A binder for this site on a MerR family transcriptional regulator has a mixed chemical problem to solve. The largely helical surface interleaves small hydrophobic patches with acidic and basic side chains, so covering a nonpolar patch means accommodating the charges beside it.

Target sequence: MAMTTPTITRYTIGEASRRSGFSMDTLRYYEKIGLLVDVDRSSTGHRCFTDEDLGWLGTLKCLRDTGMPVADMLAFAELTRAGDHTIPQRVALLESHHARVSEHIADLRTKHDGIAAKIAWYRGVLDG

Starting antibody Fv: VH: EVTLKESGPALVKPTQTLTLTCTFSGFTSDPSVLGFGWIRQPPGKALEWLANILGPDLKSYNPSLKNRLTISKDTSKNQVVLTMTNMDPVDTATYYCAREGLLAFDVWGQGTMVTVSS VL: DIQMTQSPSSLSASVGDRVTITCLASEDILNELAWYQQKPGKAPKLLIYAADNLQSGVPSRFSGSGSGTDYTLTISSLQPEDFATYYCQQSLLLPLTFGGGTKVEIK

Binder residues are marked HC (heavy chain) or LC (light chain) and numbered sequentially along each chain; unmarked residues belong to the target. The structures and binding effects, however reasonable, are computed and not measured. Each trial is compared with the baseline, the best design so far.

## Trial 1: Two leucine isomers

HC L102I with LC L30I comes out behind in the prediction. In the baseline, HC L102 rests against G67, R100 and H104, while LC L30 meets Y29 and hydrogen bonds through its backbone to R64. Isoleucine branches closer to the backbone and may fit one site less well, but the variant has no reliable bound model to show which. Neither edit is kept.

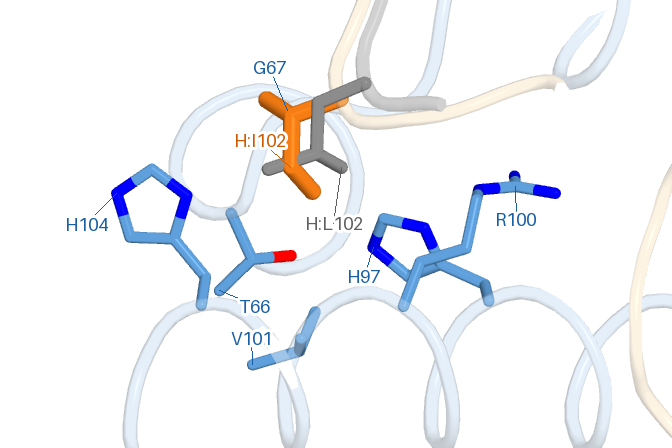
HC L102I is shown with the old side chain gray, the new one orange, and target residues including G67, R100 and H104 blue. Each close-up shows one of several predicted models, with close polar atoms joined by dashes; some don't hold up in repeat predictions, and the text doesn't count them.

## Trial 2: Charge and bulk in CDR-H3

Combining HC R99T and HC L103F gives a poorer predicted binder. HC R99 normally forms a salt bridge with E103, and HC L103 lies against P69. Threonine cannot supply that charge, and phenylalanine may crowd the target loop. The variant's placement is uncertain, and either edit could be responsible. The baseline stands.

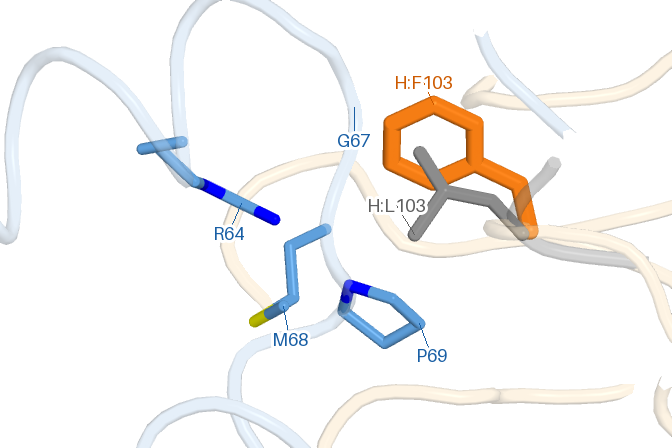
HC L103F, overlaid on the baseline pose, appears with target G67, M68 and P69.

## Trial 3: Resizing CDR-H2 side chains

HC L54Y plus HC L58A is computed to be unfavorable. Both leucines touch L93, with HC L54 also reaching S96 and HC L58 reaching Q89. No dependable complex emerges, but enlarging one side chain while shortening the other plausibly spoils their shared fit. Both edits are dropped.

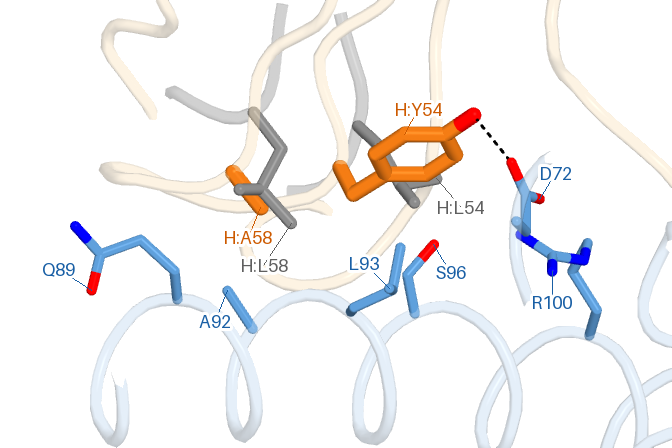
HC L54Y and HC L58A are drawn with target Q89, L93 and S96.

## Trial 4: Valine in CDR-L3

LC L92V comes out far ahead in the prediction. The leucine touches Y29 and V70; valine gives up Y29 but keeps V70 and the backbone-to-backbone hydrogen bond with A71. Next door, LC L93 gains contact with I33, while HC P56 eases away from A92. The shorter side chain may let the loop seat more comfortably. This variant becomes the baseline.

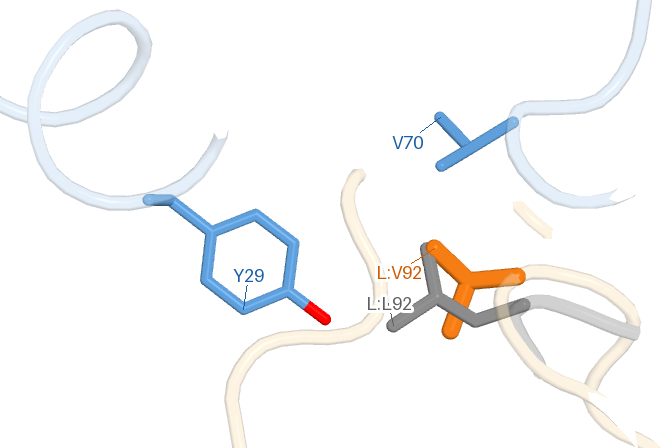
LC L92V is shown beside target Y29 and V70.

## Trial 5: Lengthening HC 33

HC V33L leaves the prediction about level. Leucine retains the E95 contact and the backbone hydrogen bond to S96, and also reaches A99. Meanwhile, contact with A92 passes from HC L58 to HC P56. Either aliphatic residue seems adequate, and valine stays.

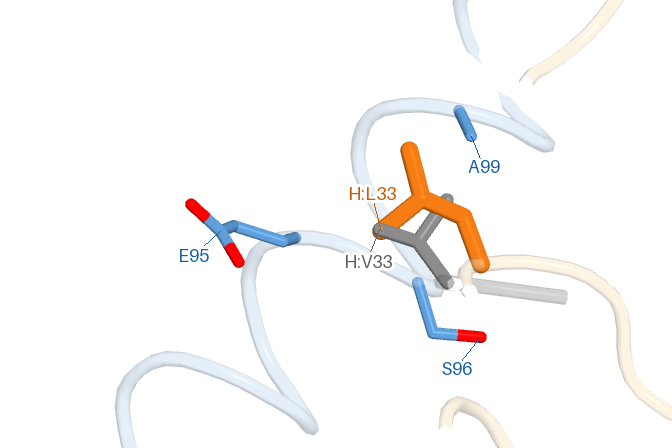
HC V33L appears with target E95, S96 and A99.

## Trial 6: An aromatic at HC 29

HC S29Y makes a much poorer predicted binder. Serine hydrogen bonds to E103, whereas the tyrosine variant cannot be placed with confidence. Tyrosine also has a hydroxyl, but carries it beyond a rigid ring that may not fit here. Serine is retained.

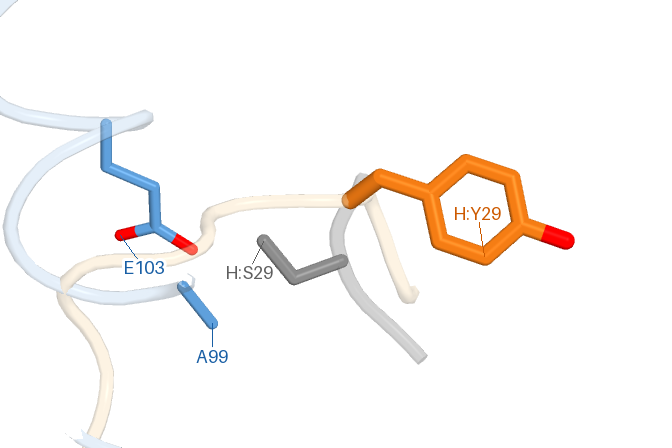
HC S29Y is superimposed on the baseline pose near target A99 and E103.

## Trial 7: An acid in CDR-H2

HC P56E is computed to be roughly neutral. Proline only grazes A92, and glutamate finds no lasting partner, suggesting that this position contributes little. The hydrogen bond from HC S29 to E103 also disappears without evident cost. The baseline is unchanged.

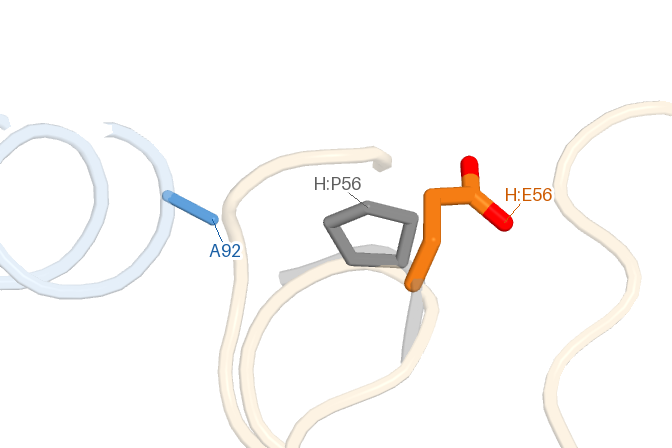
HC P56E is drawn with target A92.

## Trial 8: Edits in CDR-H1 and CDR-H3

HC L34I with HC L103R falls far behind in the prediction. HC 34 is marginal to the interface with either residue. At HC 103, arginine trades the P69 contact for one with G67 and a hydrogen bond to the R64 backbone, bringing its positive charge near that of R64. Among other shifts, LC E32 loses its hydrogen bond to the V70 backbone. Repulsion is a plausible cause, although the edits are not separated. Neither is kept.

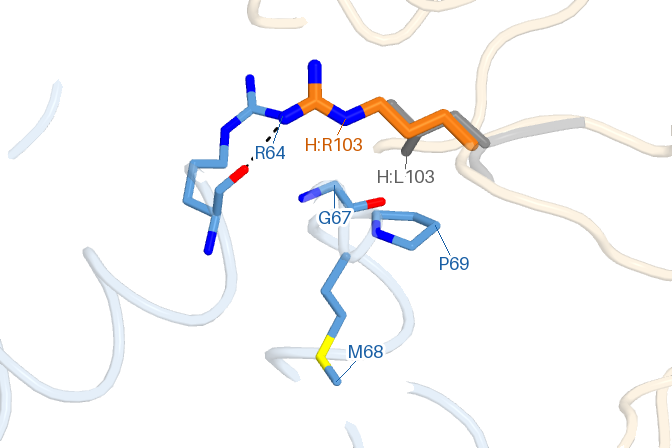
HC L103R is shown with target R64, G67 and P69.

## Trial 9: Edits in CDR-L1 and CDR-L3

Together, LC E32V and LC L93M are computed to be strongly unfavorable. LC E32 ordinarily forms a salt bridge with R64, lies against P69 and V70, and hydrogen bonds to the V70 backbone; LC L93 touches I33. Valine can make neither polar interaction, which may explain the lack of a convincing bound model, though methionine could contribute. The baseline holds.

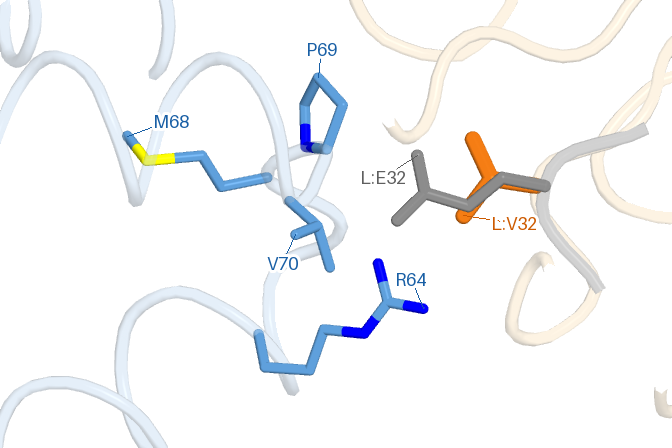
LC E32V, placed on the baseline pose, appears with target R64, P69 and V70.

## Trial 10: An acid at HC 102

HC L102E yields a far poorer predicted binder. Leucine sits against R100 and H104, neighbors that might seem to invite an acid, yet the variant has no trustworthy docked structure. Partly burying a carboxylate strips away its water, and nearby basic groups may be badly oriented to repay that cost. Leucine stays.

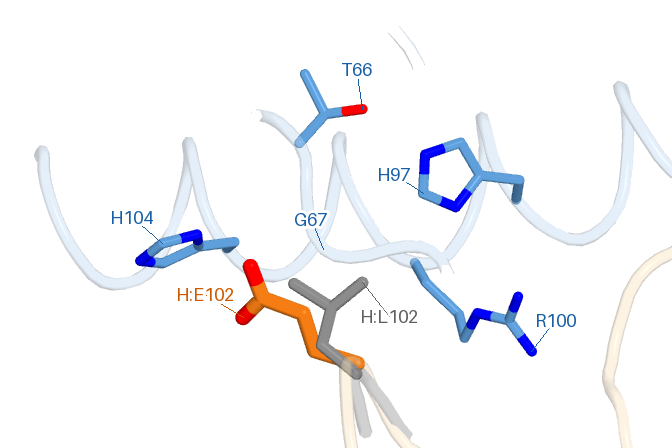
HC L102E is drawn among target residues including H97, R100 and H104.

## Trial 11: Edits in CDR-H2 and CDR-L3

HC L54I with LC L94R is a better predicted binder. Arginine preserves leucine's contact with A71, adds a hydrogen bond to its backbone, and forms a salt bridge with D72. HC I54 keeps L93 but loses S96, while HC L58 shifts from Q89 and A92 toward L79. The new charge pair is an attractive explanation, but neither edit is tested alone. Both enter the baseline.

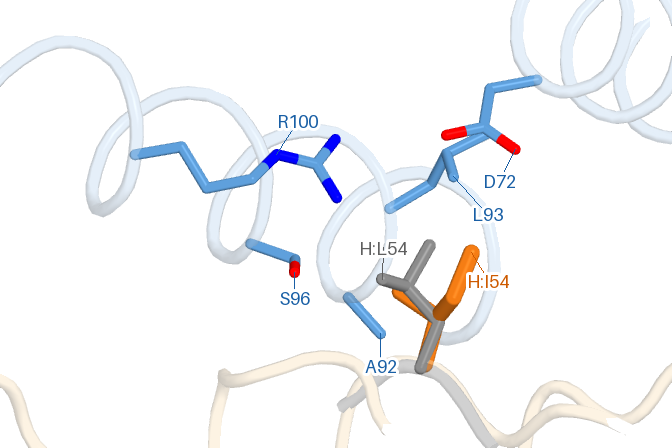
HC L54I appears with target residues including A92, L93 and S96.

## Trial 12: An aliphatic at HC 29

With HC S29L, the prediction hardly moves. Leucine replaces the hydrogen bond to E103 with packing against A99 and E103. Elsewhere, the LC D28 backbone bonds to Y29, and acidic HC D106 approaches acidic E103. These changes may offset one another. Serine remains, though its hydrogen bond appears replaceable.

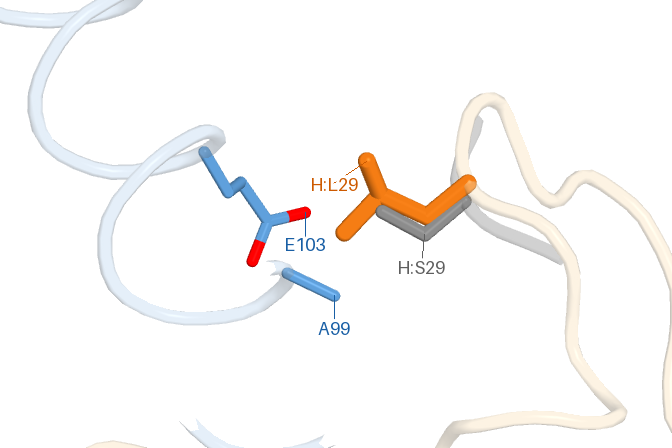
HC S29L is shown beside target A99 and E103.

## Trial 13: Two light chain charges

LC E32M combined with LC R94Y comes out far behind in the prediction. The edits remove the charges that pair with R64 and D72, and the variant's binding mode is unresolved. Their shares are unknown, but this result and trial 9 both point toward a need for LC E32. Both charged residues stay.

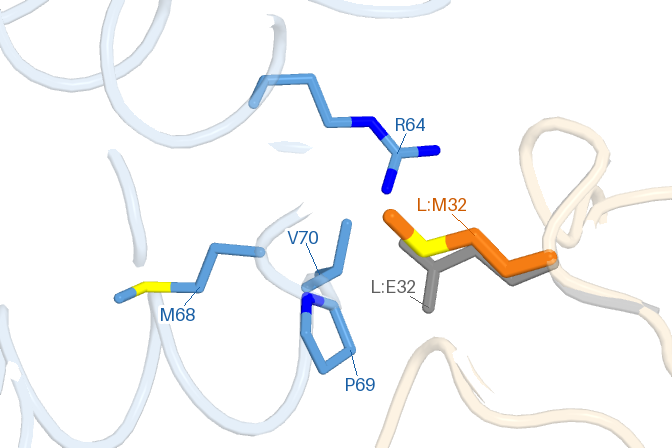
LC E32M is overlaid on the baseline pose with target R64, P69 and V70.

## Trial 14: Neighbors in CDR-H1

HC T28S plus HC S29L is neither ahead nor behind in the prediction. HC 28 loses a glancing contact with E103, while HC L29 leans against that glutamate in place of the hydrogen bond. HC D106 again nears E103. This stretch seems to tolerate modest substitutions, and the baseline is retained.

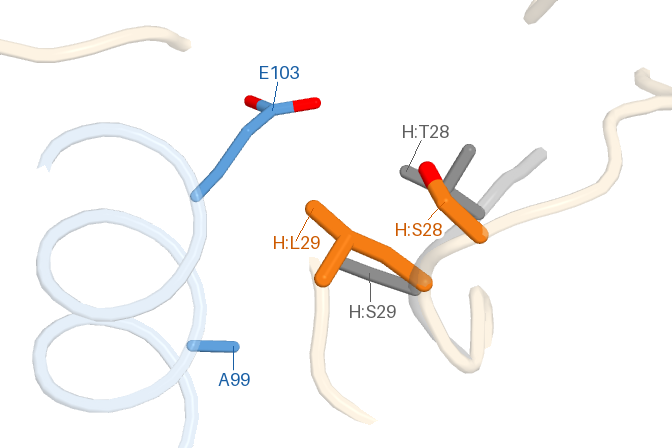
HC T28S and HC S29L appear with target A99 and E103.

## Trial 15: A base at HC 35

HC G35K is computed to be favorable. Glycine scarcely reaches S96, whereas lysine extends to a salt bridge with D72 and lies alongside R100, despite their shared positive charge. HC E100 no longer sits close to D72, so the gain may reflect both a new charge pair and relief of repulsion between acids.

Packing shifts too: HC V33 gains A99, HC D57 gains Q89, HC I54 exchanges L93 for S96, and HC L58 leaves L79. The lysine joins the baseline.

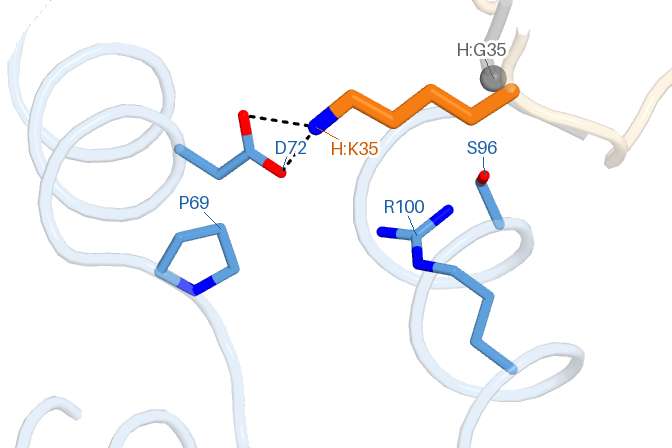
HC G35K is drawn with target P69, D72, S96 and R100.

## Trial 16: Glycine at HC 102

HC L102G is about as good a predicted binder as the baseline. Leucine's packing against G67, R100 and H104 dwindles to faint contacts with G67, P69 and R100. HC K35 also parts from R100, perhaps relieving enough repulsion to compensate. In this background the leucine is dispensable, suggesting that trial 10 reflects the added acid more than lost packing. The edit is not adopted.

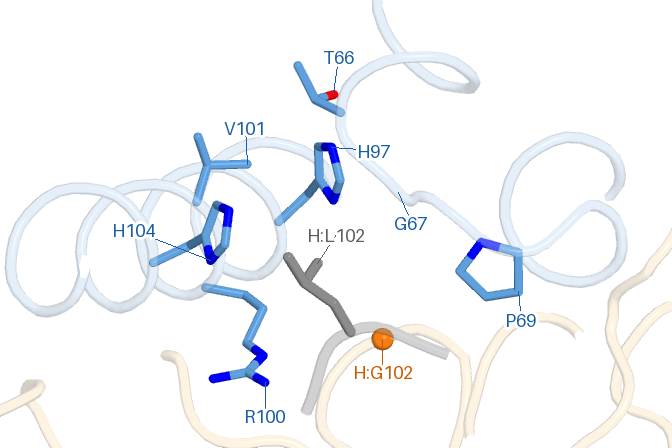
HC L102G is shown with target residues including G67, P69, R100 and H104.

## What the predictions favor

The best design is that of trial 15, carrying HC G35K, HC L54I, LC L92V and LC L94R. It is a far better predicted binder than the start, with a confidently modelled interface.

Final sequence: VH: EVTLKESGPALVKPTQTLTLTCTFSGFTSDPSVLKFGWIRQPPGKALEWLANIIGPDLKSYNPSLKNRLTISKDTSKNQVVLTMTNMDPVDTATYYCAREGLLAFDVWGQGTMVTVSS VL: DIQMTQSPSSLSASVGDRVTITCLASEDILNELAWYQQKPGKAPKLLIYAADNLQSGVPSRFSGSGSGTDYTLTISSLQPEDFATYYCQQSVLRPLTFGGGTKVEIK

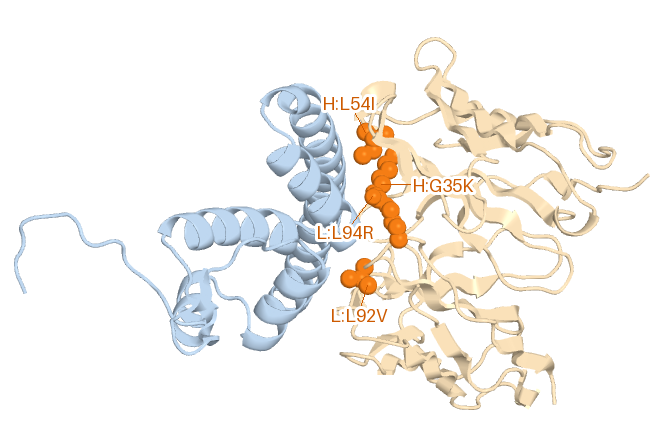
The final complex shows the target in pale blue, the binder in pale orange, and side chains that differ from the start as orange spheres.

The predictions favor well-placed complementary charges: an acid at LC 32 for R64, long basic side chains at HC 35 and LC 94 for D72, and arginine at HC 99 for E103. Only the HC 35 preference is isolated by a single edit; the others rest on paired edits and modelled contacts.

Between the charges, they favor moderately sized aliphatic residues, most clearly valine at LC 92 against V70. Leucines at LC 30, LC 93, HC 58 and HC 103 cover Y29, I33, L93 and P69, respectively. HC 28, HC 33 and HC 56 tolerate the substitutions tried.

The predictions argue against tyrosine at HC 29 and glutamate at HC 102. With less certainty, they also discourage a nonpolar residue at LC 32 and a positive charge at HC 103, beside R64.